Student: The target is a DUF6894 domain-containing protein from Microvirga aerilata: MPRYFFNVHIGSDVLGDPDGQDLRDPDQAWEVAKAMAQNLMQTKFEQPINWASSHIEVKDQADEIILEFPFLEAIQIDTQPH

The starting antibody Fv, with heavy chain (HC) and light chain (LC), is: VH: DVQLQESGPSLVKPSQTLSLTCSVTGDSISSNHWSWIRKFPGNRLEYMGYVMSSGTTYYNPSLKSRISITRDTSKNQYYLDLNSVTTEDTATYYCANLDLEYWGQGTLVTVSA VL: DIVLTQSPATLSVTPGNSVSLSCRASQSVGVYLHWYQQKSHESPRLLIKFANQLESGIPSRFSGSGSGTDFTLSINSVETEDFGMYFCQQNKNLPLTFGGGTKLEIK

A model of the two together, with the target as the first chain:
Amino acid sequence: MPRYFFNVHIGSDVLGDPDGQDLRDPDQAWEVAKAMAQNLMQTKFEQPINWASSHIEVKDQADEIILEFPFLEAIQIDTQPH
Amino acid sequence: DVQLQESGPSLVKPSQTLSLTCSVTGDSISSNHWSWIRKFPGNRLEYMGYVMSSGTTYYNPSLKSRISITRDTSKNQYYLDLNSVTTEDTATYYCANLDLEYWGQGTLVTVSA
Amino acid sequence: DIVLTQSPATLSVTPGNSVSLSCRASQSVGVYLHWYQQKSHESPRLLIKFANQLESGIPSRFSGSGSGTDFTLSINSVETEDFGMYFCQQNKNLPLTFGGGTKLEIK
């Protein structure tokens, strides 16, 4: 199973994913990134997070970028292909 | 300091494509996310869309397939194309970063026959 | 789209007096409401971010309050340089939207 790494970019800060997840394919990685974005935006933090300028970067084991998911698009993406 | 400057034609005929350039200095456009906003006569502001550092774009559904935002990282510029314009597209167009902290001076584009 | 409704549309004030400008959202935006000033022939200038956080370089006579749907921009002891347009802006949901503005003018 391919392994994907989900790095959270908040402005210029990066919260790395050292362990990654074993997923079927990039389509499953996209669904994980969408769910992760929705969950993080619902989480209360001590300071407001600027989600509009934040994204999730998904890389594979070869360090190749598979997709980049803007946080605010998780609210808008429910039925549209990408 | 980061500075943005819009450039392009001030007059466009109906049915043509409105094309604008935003030149960025003081920061690399590949390190940030960039927006287009317009202000209509009567002071109504409309967010048009963005391009992220990754190249991922978002377009306001009100503009649908008429809008395209692209960039040239080697020139440190990003672009707005708005197809099939009408007189209702007459507005002052601004480029800005996605957080809307840094704005260009704005350029008035008039759509008139 | 989240509609932001600003009131009043025009506010006339004598310099030295204090004012409050209102912004109401059609649905909750939490604290993701920001305030801008725009003077004639200038681009918008960020004043307040996240409802109540004063942007660096903005005079302390400006303050913001509110959360959810009701927000207020306050200007304590208005100065002549403060006259112009004021817009609220939300970045909770796409598309990003702006209020219709409040014009602050000399009485």

Where do they meet?

Tutor: At the target's Gln47 to Ser54 loop, strand residues His55, Glu68 and Pro70, and a helical patch around Leu72 and Glu73. Binder residues carry HC or LC and are numbered sequentially along each chain; all others are the target's. Every structure and effect here is a model's prediction, untested by experiment.

Student: The first step changes HC Tyr50 to Asn, LC Gln53 to Ile and LC Pro95 to Met. HC Tyr50 hydrogen-bonds to Glu73, LC Gln53 grazes Gln47 and Pro48, and LC Pro95 has no lasting contact. Does the binder stick better?

Tutor: No, predicted binding is far worse, with no reliable placement. Asparagine may fall short of Glu73, and losing proline may loosen CDR-L3.

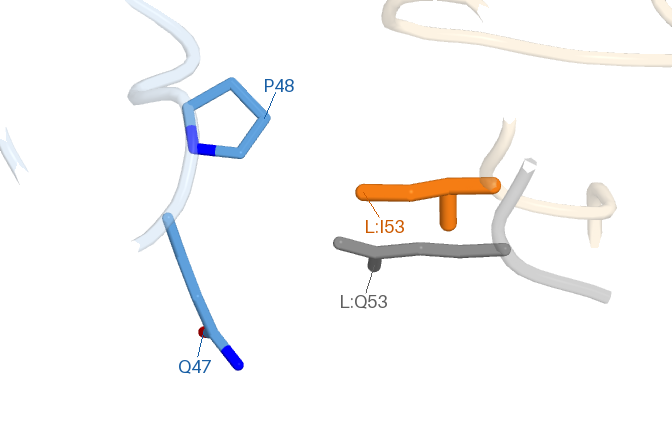
LC Gln53 to Ile beside Gln47 and Pro48, with the old side chain gray, the new orange and target residues blue. Each close-up shows one of several predicted models, with close polar atoms joined by dashes; the text goes by what most predictions agree on, which may be fewer bonds.

Student: HC His33 meets Ser53, LC Val31 rests on Pro48, and LC Tyr32 hydrogen-bonds to Trp51 and the Ile49 backbone. Does changing HC His33 to Asp, LC Val31 to Ala and LC Tyr32 to Leu reduce binding?

Tutor: Yes, the model has it dropping sharply, and the pose becomes uncertain. Leucine cannot make tyrosine's hydrogen bonds, though all three changes could weaken the hold on this loop.

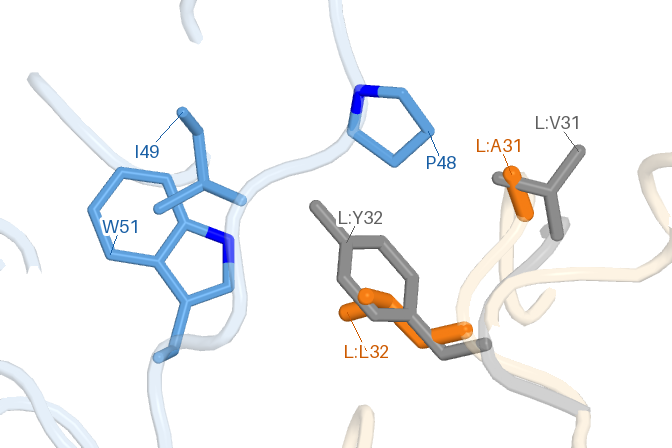
LC Tyr32 to Leu and LC Val31 to Ala near Pro48, Ile49 and Trp51.

Student: LC Phe50 lies against Pro48 and Asn50, LC Leu94 against Leu72 and Glu73, and LC Leu96 brushes Leu72. What happens with LC Phe50 to Arg, LC Leu94 to Ile and LC Leu96 to Lys?

Tutor: Predicted binding plunges, and no dependable complex emerges. Two positive charges replace hydrophobic side chains, probably a poor match for Pro48 and Leu72.

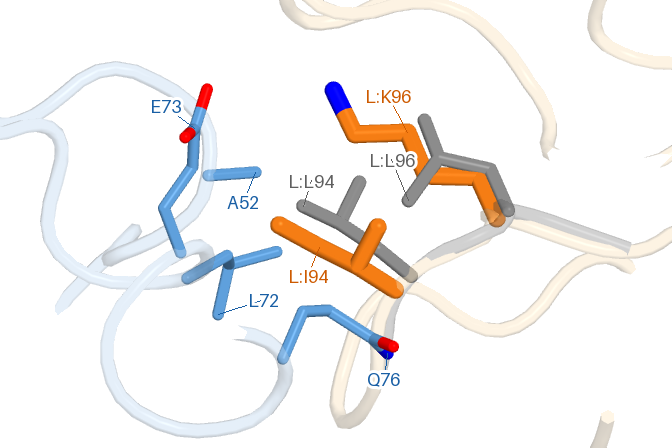
LC Leu94 to Ile and LC Leu96 to Lys, overlaid on the parent's pose near Leu72, Glu73 and Gln76.

Student: At those same sites by Trp51 and Leu72, does binding rise after LC Tyr32 to Trp and LC Leu96 to Phe?

Tutor: No, it is predicted to fall a long way, without a trustworthy pose. Both larger side chains may crowd the interface, and tryptophan lacks tyrosine's hydroxyl.

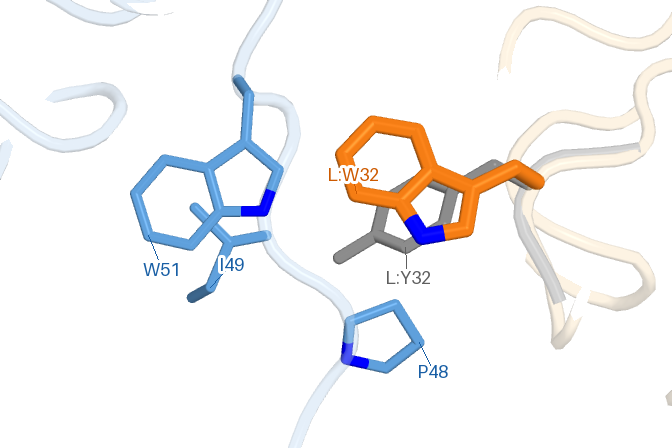
LC Tyr32 to Trp beside Pro48, Ile49 and Trp51.

Student: LC Asn91 hydrogen-bonds to Asn50 and touches Ala52, near where LC Tyr32 holds Trp51. Do LC Tyr32 to Arg and LC Asn91 to Arg improve binding?

Tutor: No, the prediction is much worse, with the placement unresolved. This uncharged stretch of the target presumably offers two long cations neither room nor a partner.

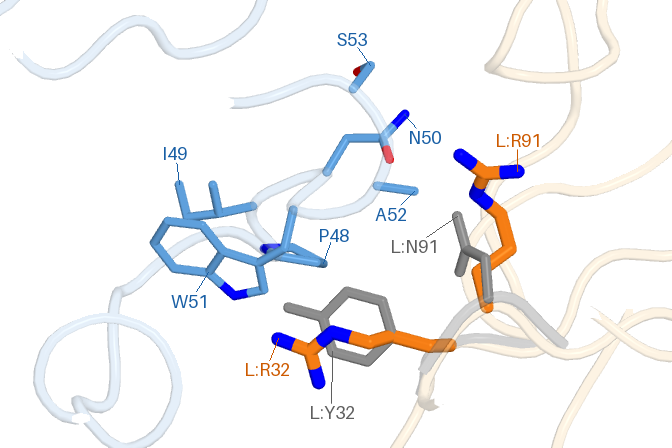
LC Tyr32 to Arg and LC Asn91 to Arg, overlaid on the parent's pose along Pro48 to Ser53.

Student: LC Lys92 and LC Asn93 skim Ile75, the lysine also Leu72, while LC Leu94 covers Leu72 and Glu73. Do LC Lys92 to Tyr, LC Asn93 to Asp and LC Leu94 to Asp reduce binding?

Tutor: Yes, computed binding falls steeply and no convincing pose remains. The aspartates may be repelled by Glu73, and one replaces a hydrophobic partner for Leu72.

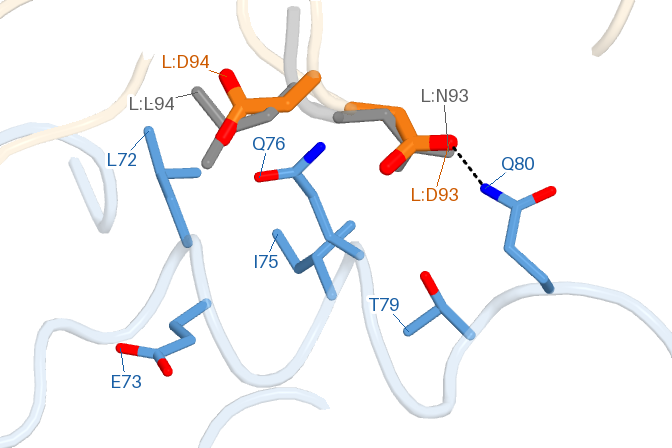
LC Leu94 to Asp and LC Asn93 to Asp near Leu72, Glu73, Ile75 and Gln76.

Student: HC Ser54 hydrogen-bonds to Glu68, LC Phe50 contacts Pro48 and Asn50, and LC Lys92 skims the helix. What happens with HC Ser54 to Lys, LC Phe50 to Tyr and LC Lys92 to Ile?

Tutor: Predicted binding goes up, and this becomes the parent sequence. HC Lys54 lies along Ile65 and Glu68, LC Tyr50 keeps Pro48, and LC Ile92 lightly touches Met41, Trp51, Leu72 and Ile75. HC Met52 and HC Thr56 gain packing on Glu68, as does LC Tyr32 on Pro48. Lysine near an acid and isoleucine near hydrophobic residues both make sense, but their effects cannot be separated.

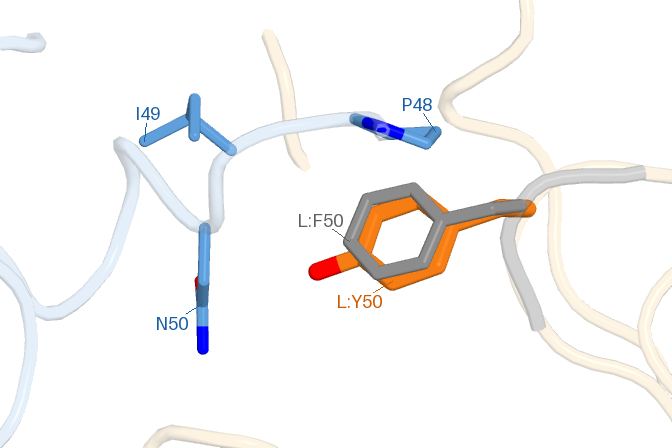
LC Phe50 to Tyr beside Pro48, Ile49 and Asn50.

Student: LC Tyr32 still bonds to Ile49 and Trp51, and LC Ile92 borders that hydrophobic patch. Does binding rise after LC Tyr32 to Phe and LC Ile92 to Phe?

Tutor: No, modelled binding falls heavily, leaving no credible pose. Losing the hydrogen-bonding hydroxyl is a plausible cause, though a ring at LC 92 might also clash.

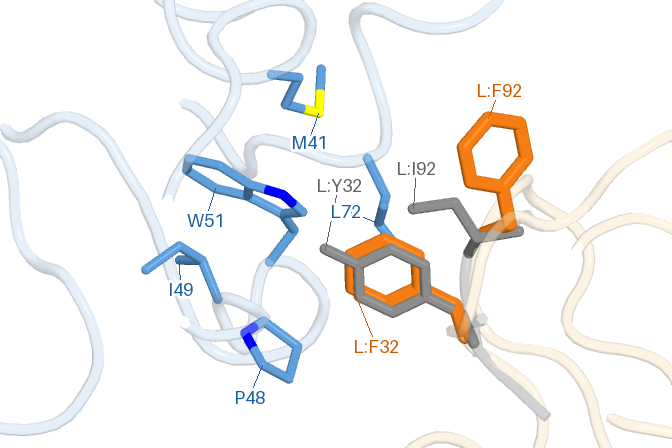
LC Tyr32 to Phe and LC Ile92 to Phe near Met41, Ile49, Trp51 and Leu72.

Student: HC Leu98 contacts Ala52 and Ser53, HC Asp99 hydrogen-bonds to Asn50 and Ser53, and LC Asn93 grazes the helix. Do HC Leu98 to Phe, HC Asp99 to Tyr and LC Asn93 to Gln help it stick?

Tutor: No, expected binding is far poorer and the docking uncertain. Two rings in CDR-H3 may overfill the space, and the carboxylate's hydrogen bonds are forfeited.

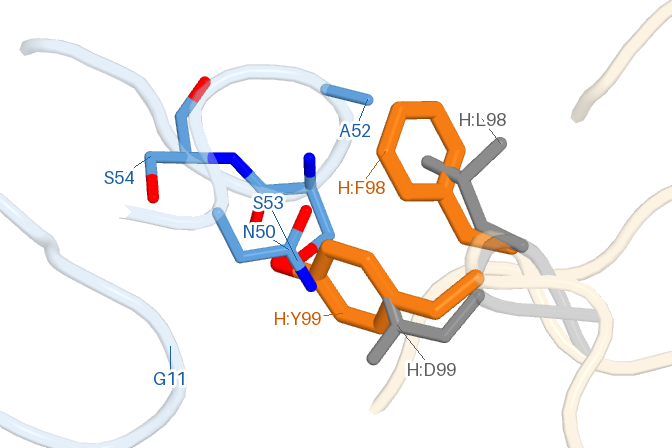
HC Asp99 to Tyr and HC Leu98 to Phe, overlaid on the parent's pose near Asn50, Ala52 and Ser53.

Student: HC Tyr50 now only brushes Pro70, and LC Ile92 has its light hydrophobic contacts. Do HC Tyr50 to Arg and LC Ile92 to Thr reduce binding?

Tutor: Yes, the prediction is lower. HC Arg50 forms a salt bridge with Glu73, but LC Thr92 no longer reaches Met41 or Trp51. The bridge may not repay the lost ring or hydrophobic contact.

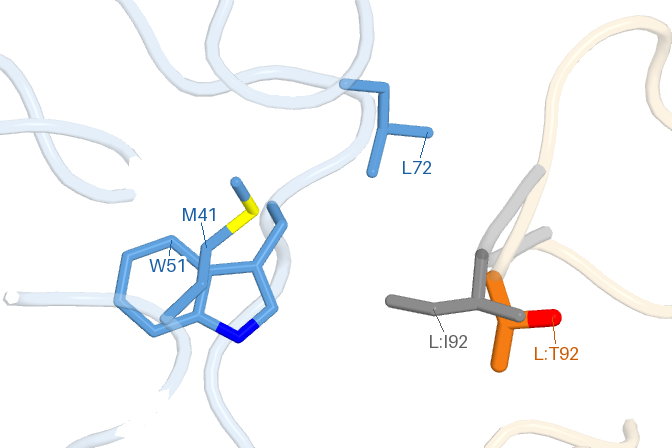
LC Ile92 to Thr near Met41, Trp51 and Leu72.

Student: HC Thr56 hydrogen-bonds to Glu68 and rests against it and Pro70, while LC Asn91 contacts Ala52. What happens with HC Thr56 to Val and LC Asn91 to Thr?

Tutor: Binding likely stays put, so the parent sequence stands. HC Val56 keeps the packing without the hydrogen bonds, and LC Thr91 grazes Ala52 and Leu72. HC Met52 loses Glu68, and HC Asp99 its bond to Ser53. The contacts don't explain why this costs so little.

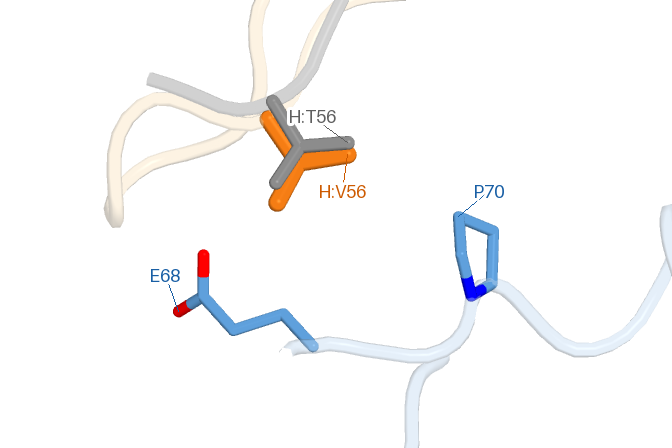
HC Thr56 to Val beside Glu68 and Pro70.

Student: HC Asp99 bonds to Asn50 and Ser53, and LC Tyr50 sits on Pro48. Does binding rise after HC Asp99 to Tyr and LC Tyr50 to Phe?

Tutor: No, predicted binding collapses, with no settled pose. The starting design accommodates LC Phe50, so suspicion falls mainly on replacing the aspartate.

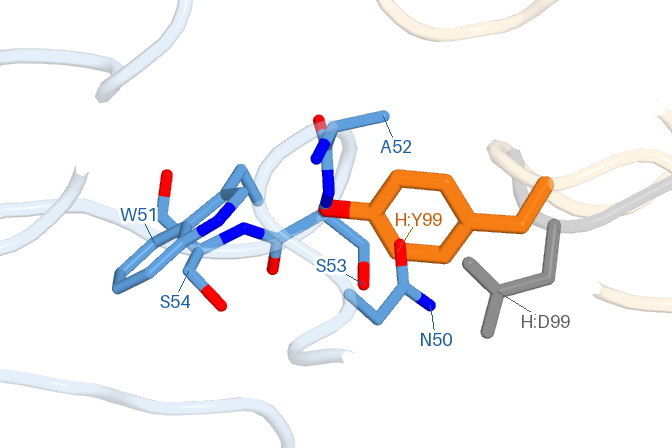
HC Asp99 to Tyr, overlaid on the parent's pose along Asn50 to Ser54.

Student: HC Met52 contacts His55, Glu68 and Pro70, HC Lys54 meets Ile65 and Glu68, and HC Asp99 has its two bonds. Do HC Met52 to Phe, HC Lys54 to Ser and HC Asp99 to Glu improve binding?

Tutor: No, computed binding stays roughly level, and none is kept. HC Phe52 covers Ser53, His55 and Pro70, HC Ser54 bonds to Glu68, and HC Glu99 holds Ser53 but not Asn50. LC Ile92 gains packing on Trp51, while HC Thr56 loses its packing on Glu68. Gains and losses may cancel.

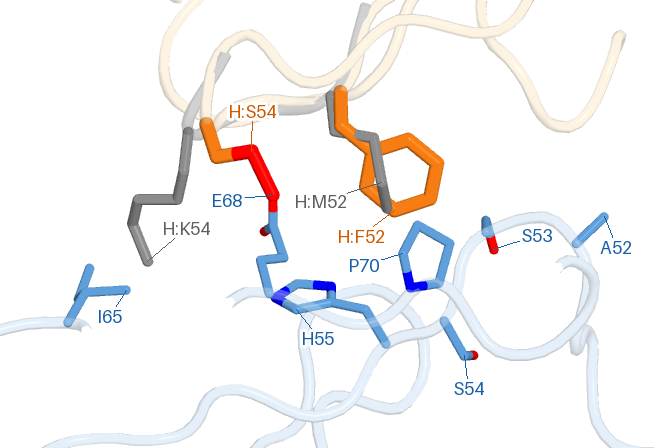
HC Met52 to Phe and HC Lys54 to Ser near Ser53, His55, Ile65, Glu68 and Pro70.

Student: HC Met52 has those same three neighbors, and LC Gln27 has no stable contact. Do HC Met52 to Phe and LC Gln27 to Ile reduce binding?

Tutor: No, predicted binding increases greatly, making this the parent sequence. HC Phe52 spans Ser53, Ser54, His55, Glu68 and Pro70, while LC Ile27 stays off the target. The broad ring probably drives the gain, although it is not isolated. If so, the previous step's companion changes may have masked it.

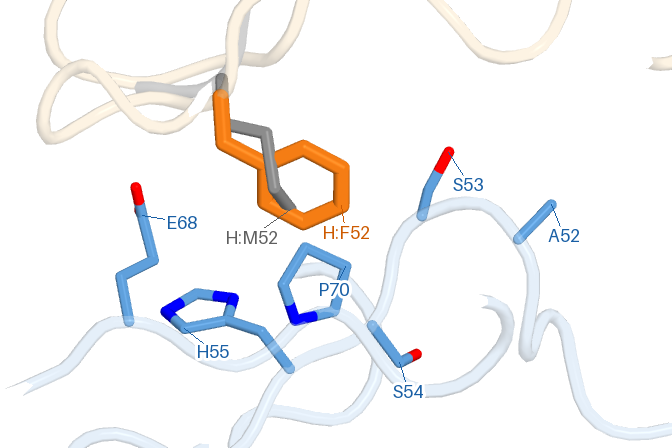
HC Met52 to Phe against Ser53, Ser54, His55, Glu68 and Pro70.

Student: HC Thr56 bonds to Glu68, HC Asp99 to Asn50 and Ser53, and LC Tyr32 to Ile49 and Trp51. What happens with HC Thr56 to Val, HC Asp99 to Gly and LC Tyr32 to Ala?

Tutor: Binding likely goes far down, with no reliable complex. Since HC Val56 is tolerated in an earlier step, stripping the two side chains that hold the target loop is the likelier cause.

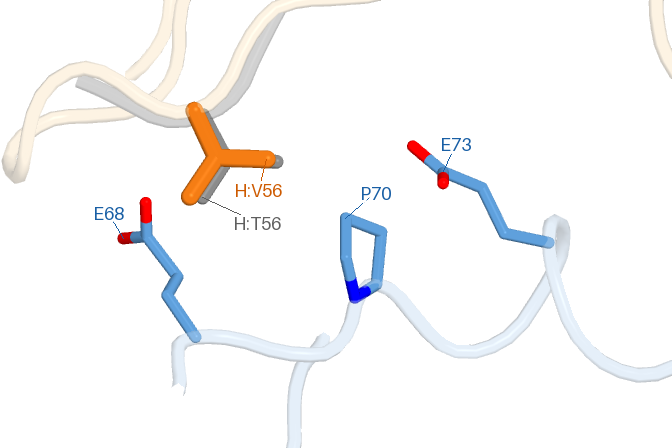
HC Thr56 to Val, overlaid on the parent's pose near Glu68, Pro70 and Glu73.

Student: Which design comes out best?

Tutor: The one carrying HC Met52 to Phe, HC Ser54 to Lys, LC Gln27 to Ile, LC Phe50 to Tyr and LC Lys92 to Ile, predicted to bind far better than the start: VH: DVQLQESGPSLVKPSQTLSLTCSVTGDSISSNHWSWIRKFPGNRLEYMGYVFSKGTTYYNPSLKSRISITRDTSKNQYYLDLNSVTTEDTATYYCANLDLEYWGQGTLVTVSA VL: DIVLTQSPATLSVTPGNSVSLSCRASISVGVYLHWYQQKSHESPRLLIKYANQLESGIPSRFSGSGSGTDFTLSINSVETEDFGMYFCQQNINLPLTFGGGTKLEIK

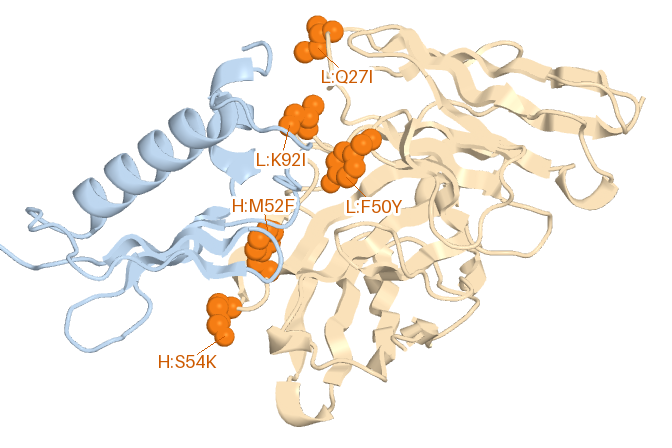
The final complex, with the target pale blue, the binder pale orange and side chains differing from the start as orange spheres.

Student: What does this target want from a binder?

Tutor: The predictions favor tyrosine at LC 32, bonding to Ile49 and Trp51, and a carboxylate at HC 99, preferably aspartate, for Asn50 and Ser53. Around Glu68 and Pro70 they favor phenylalanine at HC 52, with lysine at HC 54, tyrosine at HC 50 and threonine or valine at HC 56. Pro48 suits an aromatic at LC 50, and the Trp51 and Leu72 patch suits aliphatic side chains at LC 92 and LC 94. They argue against replacing LC Tyr32, enlarging CDR-H3 side chains, or adding charge beside hydrophobic surfaces, though each preference is inferred from changes made in combination.